# A nanobody against an acidic surface of an N-acetyltransferase

This site on an N-acetyltransferase from Actinomycetes mixes exposed carboxylates with aromatic rings and polar strand residues. A binder must replace the water around the charged and polar groups with suitable partners while also covering the nonpolar surface between them.

Target sequence: MSPSTFSTARLDAEPLTPDHATEAFDVLNSIELHRYIGGEPLTHEALTARYARLSAGSPADVSDVWANWLLRERVSGHLIGTVQATISVDQGSAAIAWVVGVEFQRRGFASEAARGLVEWLSTHGIARLEAYIHPENLGSNGVAQALGLERTGLFEDGEEIWRSPGFTAAA

Starting nanobody: QVQLQESGGGLVQPGGSLRLSCAASGSSISGYILGWYRQAPGKQRELVAAISSSGGTNYADSVKGRFTISRDNAKNTVYLQMNSLKPEDTAVYYCTAIRPRRQRFYWGQGTQVTVSS

The predicted pose of the binder on its target:
Amino acid sequence: MSPSTFSTARLDAEPLTPDHATEAFDVLNSIELHRYIGGEPLTHEALTARYARLSAGSPADVSDVWANWLLRERVSGHLIGTVQATISVDQGSAAIAWVVGVEFQRRGFASEAARGLVEWLSTHGIARLEAYIHPENLGSNGVAQALGLERTGLFEDGEEIWRSPGFTAAA
Amino acid sequence: QVQLQESGGGLVQPGGSLRLSCAASGSSISGYILGWYRQAPGKQRELVAAISSSGGTNYADSVKGRFTISRDNAKNTVYLQMNSLKPEDTAVYYCTAIRPRRQRFYWGQGTQVTVSS
Repeated sequence: MSPSTFSTARLDAEPLTPDHATEAFDVLNSIELHRYIGGEPLTHEALTARYARLSAGSPADVSDVWANWLLRERVSGHLIGTVQATISVDQGSAAIAWVVGVEFQRRGFASEAARGLVEWLSTHGIARLEAYIHPENLGSNGVAQALGLERTGLFEDGEEIWRSPGFTAAA
Repeated sequence: QVQLQESGGGLVQPGGSLRLSCAASGSSISGYILGWYRQAPGKQRELVAAISSSGGTNYADSVKGRFTISRDNAKNTVYLQMNSLKPEDTAVYYCTAIRPRRQRFYWGQGTQVTVSS
């Protein structure tokens, strides 16, 4: 299973390639954007290396599928962010994430992109969803809530785990 | 954020043994996939051994039967026991930790292992 292009009302989600790094650099080069994901904005060289790493797929001994997309606004042609899924095909589950560049926030793009990703996952048999979100990241918390995910009260590495209803009821 | 620090490298004769340790800090490793990679001069980094959060192990063919990876979650530490060392095992060895649900890959600084007579 590998990522494929999907579309929303305003966005085309393109599977991540190393060549995206140059274009994505301007969108993702914001210290505000790194506030909740940690670290400093990446250099162009570091971002290129990261995208090469991600486009190669999951590491050895990671059975999950690592899928990443760049989000392109159709009208302008600009990259505006990313969405990500870590997919357990055997369990029919995925951890999802989204990032929208600061200049493109508060226009509904994150919710639109996240919903498009959920629909893509559903067509691939993946219905059990989770997201890992810093409690103070109010924007992303709002997106998770709009997707129908629920807080679990469980934390991993400073992030709260949100899950779709019935996530743990497999058996 | 997990931070990783290797120790235990050094010079050893062929046929000898070394035990590498990697101490993790900043987060518990219990949910992480832990591993060891190595890089010889002029070569790409390669996976040597990995151990899942449930304890399942995987080894490169070149080290099977000679190397053993283990983890101690209570001490926040991963180990690589290296026996029957050969000159071709000479490399910088890197500890790794993977948070697979966030697609994060953390590296240590590396420790030199040199196998020569």

All structures and binding effects described here come from prediction, not from experiment. Numbering runs sequentially along each chain rather than following an antibody scheme.

At the start, the binder's CDR3 runs along the target's strands, with Arg99, Arg101 and Arg102 facing acidic residues, while CDR1 reaches target Asp157. Each step introduces mutations into the incumbent, the best design so far, and is judged against it.

## The Trp66 face and the Asp157 loop

Step 1, I98L/F105N, ranks lower than the starting design. In CDR3, Leu98 keeps the contact with target Trp66 and adds Val62, but Asn105 gives up the phenyl ring's packing on target Arg53. Binder Arg101 also loses its salt bridge to target Asp64. A small amide is probably a poor substitute for a ring against arginine.

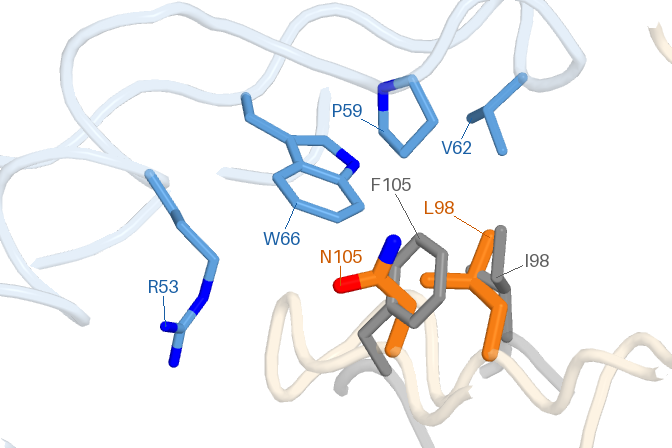
I98L/F105N near target Arg53 and Trp66, with old side chains in gray, new ones in orange and target residues in blue. The close-ups each come from a single predicted structure, whose polar contacts are dashed; a bond that most other predictions lack is treated as absent in the text.

With G56I/R104I/F105Y in step 2, predicted affinity rises, and this becomes the incumbent. Tyr105 packs on target Trp66 as well as Arg53, and binder Tyr106 gains a hydrogen bond to target Asp157. Neither new isoleucine makes a steady contact. The broader packing is a plausible cause, although no mutation is isolated.

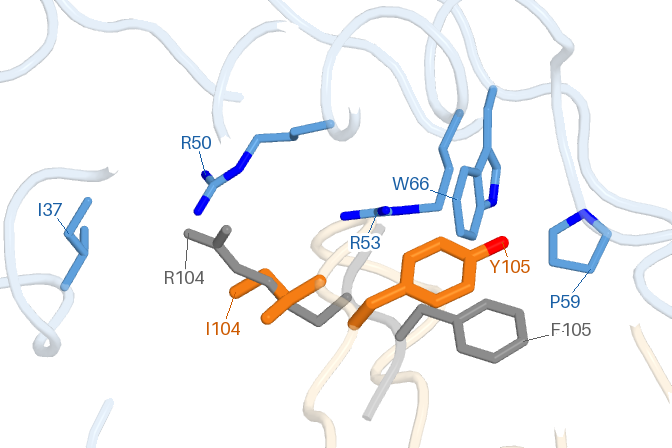
F105Y and R104I with target Ile37, Arg53 and Trp66.

Step 3 tries Y32H/R102W and ranks lower. His32 in CDR1 loses tyrosine's hydrogen bond to target Asp157. Arg102 had lain on target Tyr132 while pairing with Glu159; tryptophan only grazes them, and the binder shifts position. Both mutations remove a polar anchor, so either could be responsible.

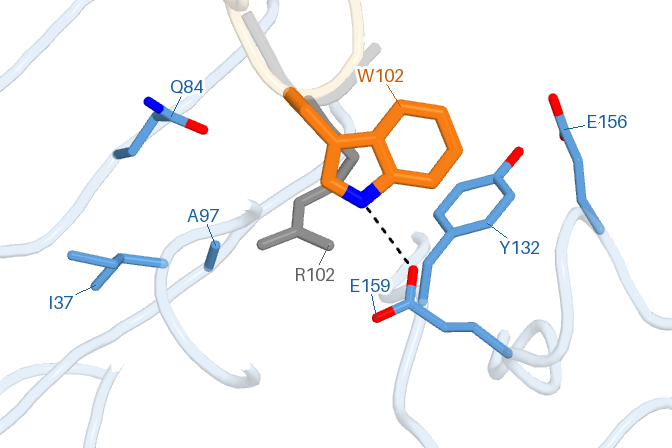
R102W beside target Tyr132 and Glu159.

Y32K/S54R, step 4, ranks higher and is carried forward. Lys32 replaces a neutral hydrogen bond to target Asp157 with a salt bridge, although binder Gln1 and Tyr106 lose their bonds to that residue. Arg54 in CDR2 has no steady partner in this model. Added positive charge likely suits the acidic surface.

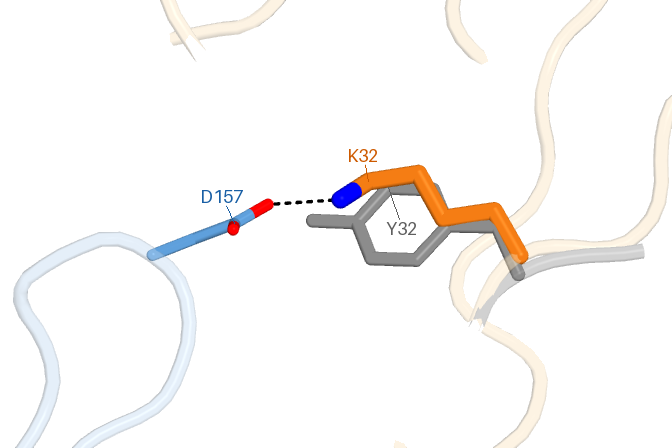
Y32K facing target Asp157.

Predicted affinity falls sharply in step 5, S27N/R102F. Asn27 rests against target Asp157 without serine's hydrogen bond. Phe102 still packs on target Tyr132 but cannot pair with Glu159, and binder Arg99 loses hold of target Glu156. A ring appears to do only part of arginine's job.

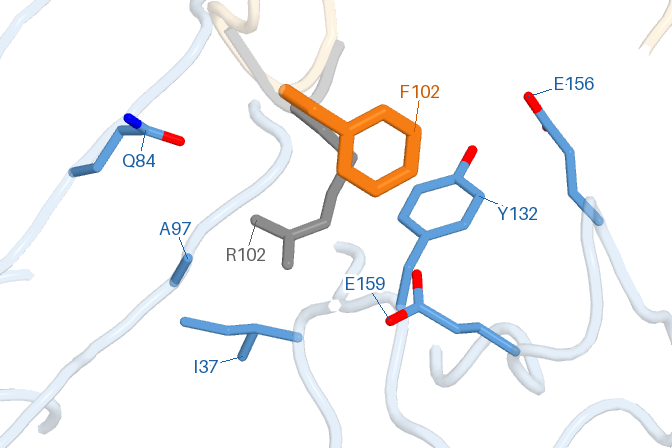
R102F with target Tyr132, Glu156 and Glu159.

## CDR2 and the loop around Pro59

Step 6 introduces G31T/N58L, which ranks higher and becomes the incumbent. Asn58 had only skimmed target Ala60 and Asp61, whereas Leu58 packs on Pro59 and Ala60. Binder Ile33 and Ile98 also settle onto Pro59, and the Pro100 backbone bonds to target Thr86. Thr31 merely brushes target Glu156, so the new nonpolar cluster seems the likelier source of the gain.

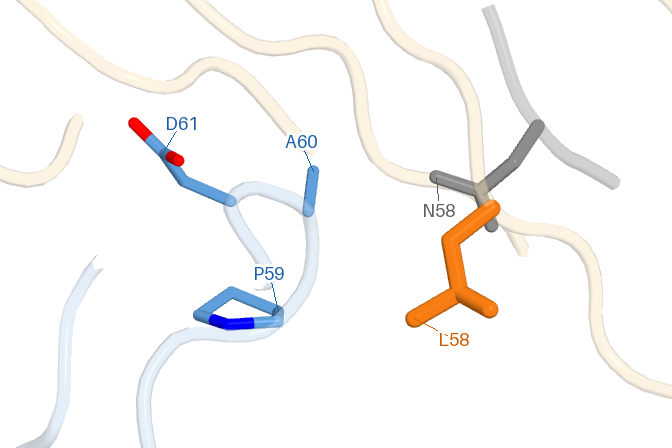
N58L next to target Pro59, Ala60 and Asp61.

T31F/I56L ranks lower in step 7. Phe31 finds no steady partner, while Leu56 lies against target Asp61, where isoleucine had lightly touched Ala60. The salt bridges from binder Lys32 to target Asp157 and from binder Arg99 to target Glu159 disappear. The bulky ring may disturb this charged corner.

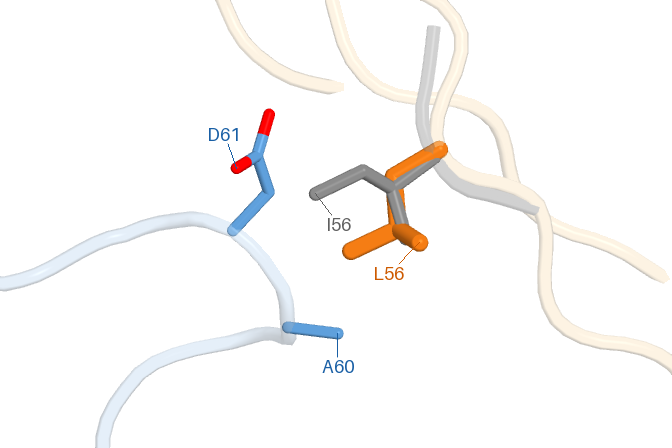
I56L near target Ala60 and Asp61, with the old binder laid onto the new pose.

Step 8, S52I/R102T, brings a large fall in predicted affinity. Thr102 touches target Tyr132 but offers no charge to Glu159. In CDR2, Ser52 had packed on target Ala60; the larger isoleucine meets Asp61 instead, and binder Ile33 and Ile98 leave Pro59. Both ends of the interface appear to suffer.

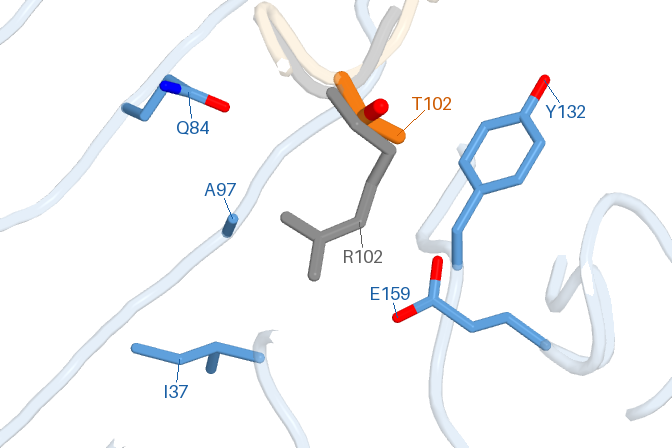
R102T beside target Tyr132 and Glu159.

## CDR3 along the target's strands

In step 9, I56G/R101K ranks lower. Lys101 retains arginine's salt bridge to target Glu130, backbone bond to Thr86 and packing on Ala95 and Tyr132, even adding a bridge to Asp64. Those contacts do not explain the decline. Gly56 touches nothing, and binder Ile33 and Ile98 slip off target Pro59, perhaps because CDR2 is more flexible.

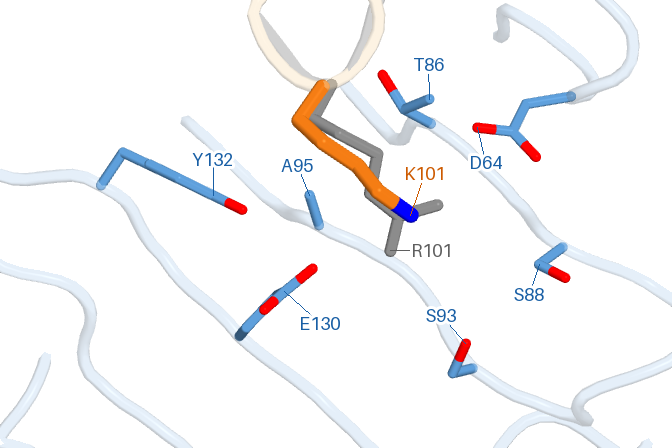
R101K among target Asp64, Thr86, Glu130 and Tyr132.

R54K/R101M/Q103L, step 10, ranks far lower. No reliable pose emerges, so only the incumbent's contacts can be read. There, Arg54 now pairs with target Asp61 and bonds to Ser63, Arg101 pairs with Glu130, and Gln103 bonds to Asn68, Gln84, Thr86 and the Ala85 backbone. Methionine and leucine cannot supply such side-chain bonds, a likely cause of the fall.

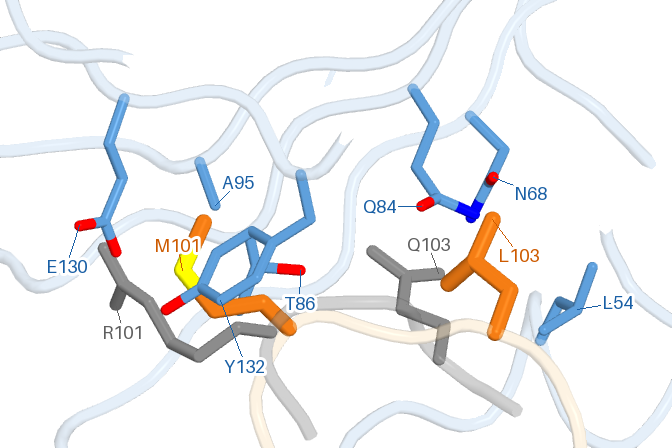
R101M/Q103L laid onto the earlier design's pose, near target Asn68, Gln84, Thr86 and Glu130.

Step 11 combines S27R/R102F, and predicted affinity falls steeply. Arg27 only grazes target Ile37 and Asp157, losing serine's hydrogen bond. Phe102 packs on target Ile37, Tyr132 and Glu159 without a salt bridge, and the pose shifts, breaking packing on Pro59. Wider nonpolar contact apparently does not compensate.

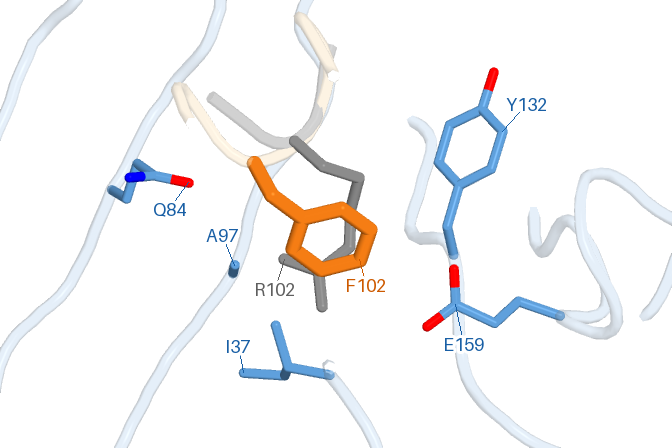
R102F among target Ile37, Tyr132 and Glu159.

T31V/R99P/Y105Q ranks far lower in step 12. Arg99 had bridged target Glu156, Asp157 and Glu159; proline makes no steady contact, nor does Val31. Gln105 scarcely reaches target Arg53 and Trp66. The binder moves, with Lys32 switching from target Asp157 to Asp64. Losing both a charged anchor and an aromatic one probably accounts for this.

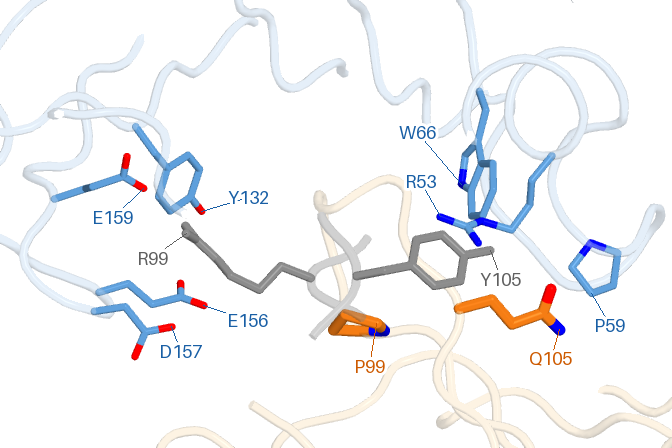
R99P/Y105Q with target Arg53, Trp66, Glu156, Asp157 and Glu159.

Step 13, I56S/Q103H, leaves predicted affinity essentially unchanged, and the incumbent stays. Ser56 brushes target Ala60 as isoleucine did. His103 preserves packing on target Trp66 and Gln84 and hydrogen bonds to Asn68 and Thr86, and adds contact with Leu54. Imidazole, able to donate and accept hydrogen bonds, seems a workable stand-in for the amide.

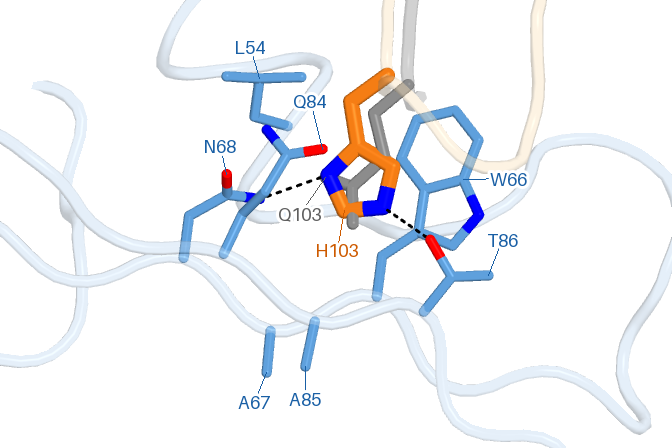
Q103H among target Leu54, Trp66, Asn68, Gln84 and Thr86.

With I56L/R101P, step 14 ranks lower. Leu56 meets target Asp61. Pro101 keeps the backbone bond to target Thr86 and the packing on Ala95 and Tyr132, but the Glu130 salt bridge goes, as does binder Arg99's bridge to target Glu156. Proline seems to fit the space while leaving the charge unanswered.

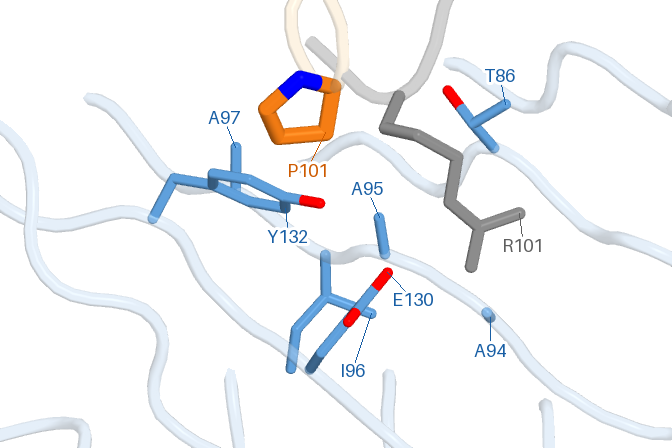
R101P near target Thr86, Ala95, Glu130 and Tyr132.

## The flanking loops and the base of CDR3

Predicted affinity falls a long way in step 15, S27R/T31K/S52I. Arg27 lies against target Asp157 without serine's hydrogen bond, and Lys31 finds no partner. Ile52 again meets target Asp61, and binder Ile33 and Ile98 again leave Pro59. Extra positive charge seems of little use unless it is positioned to pair.

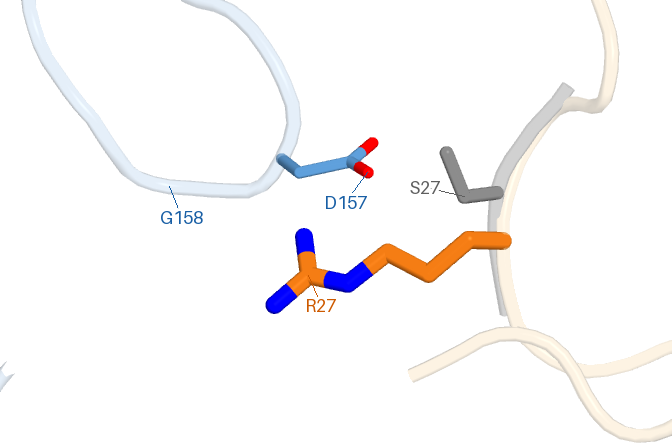
S27R beside target Asp157 and Gly158.

Step 16, I56L/Y105F, ranks about level with the incumbent, which is retained. Leu56 just touches target Ala60, and Phe105 packs on Arg53 and Trp66 as tyrosine does, suggesting that the hydroxyl is dispensable. Leucine's apparent tolerance here also points to T31F and R101P as the costly mutations in steps 7 and 14.

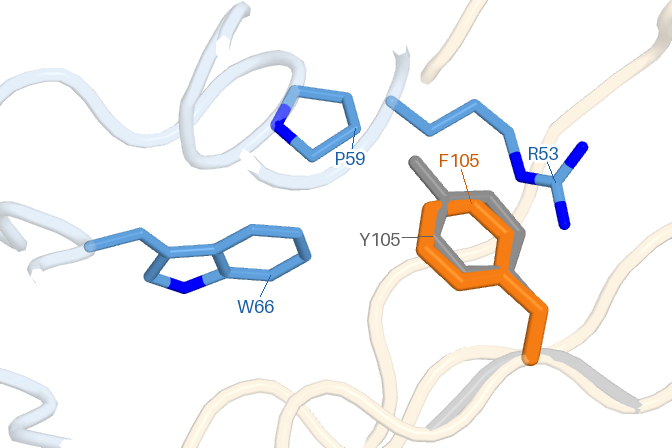
Y105F with target Arg53, Pro59 and Trp66.

R54S/I98Y, step 17, ranks far lower. Ser54 abandons arginine's bonds to target Asp61 and Ser63. Tyr98 packs on target Val62 and Trp66 and hydrogen-bonds to the latter, but no longer covers Pro59. Binder Ile33 also leaves Pro59, and Tyr105 leaves target Arg53. The larger ring may displace its neighbours, though the lost charge could matter as much.

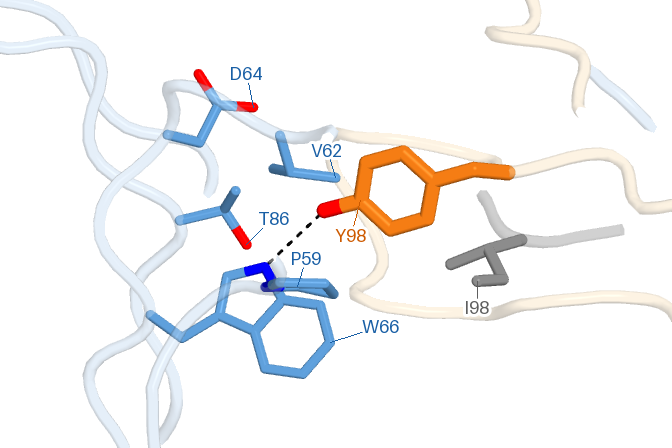
I98Y among target Pro59, Val62 and Trp66.

## What the target asks of a binder

The best design is the incumbent from step 6, carrying G31T/Y32K/S54R/G56I/N58L/R104I/F105Y. It ranks far higher than the start, and its interface is predicted with confidence.

Final nanobody: QVQLQESGGGLVQPGGSLRLSCAASGSSISTKILGWYRQAPGKQRELVAAISSRGITLYADSVKGRFTISRDNAKNTVYLQMNSLKPEDTAVYYCTAIRPRRQIYYWGQGTQVTVSS

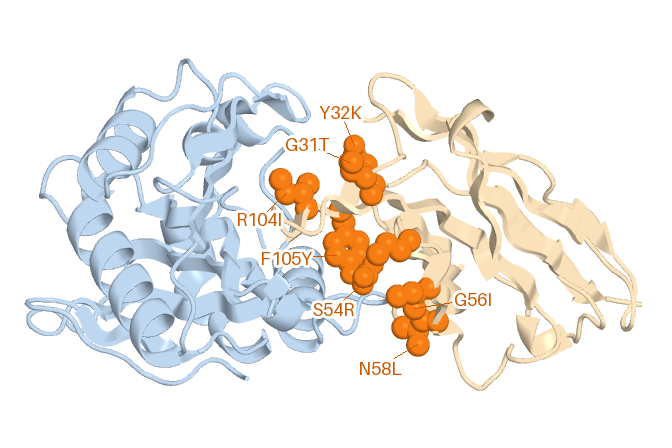
The final complex, with the target in pale blue, the binder in pale orange and side chains that differ from the start as orange spheres.

The predictions favor positive side chains with specific acidic partners on the target: Arg99 for Glu156, Asp157 and Glu159, Arg101 for Glu130, Arg102 for Glu159, Lys32 for Asp157 and Arg54 for Asp61. Every variant replacing Arg102 ranks lower, though each carries another mutation. Binder position 103 suits a hydrogen-bonding glutamine or histidine facing target Asn68 and Thr86.

They also favor aliphatic packing by binder Ile33, Leu58 and Ile98 around target Pro59, and a ring, tyrosine or phenylalanine, at binder position 105 against target Arg53 and Trp66. Small serines suit binder positions 27 and 52, while position 56 accepts isoleucine, leucine or serine.

On this computed evidence, the changes to avoid are neutral replacements for the CDR3 arginines at 99, 101 and 102, amides at 105, added bulk at 27, 31, 52 or 98, and charge that has no partner within reach.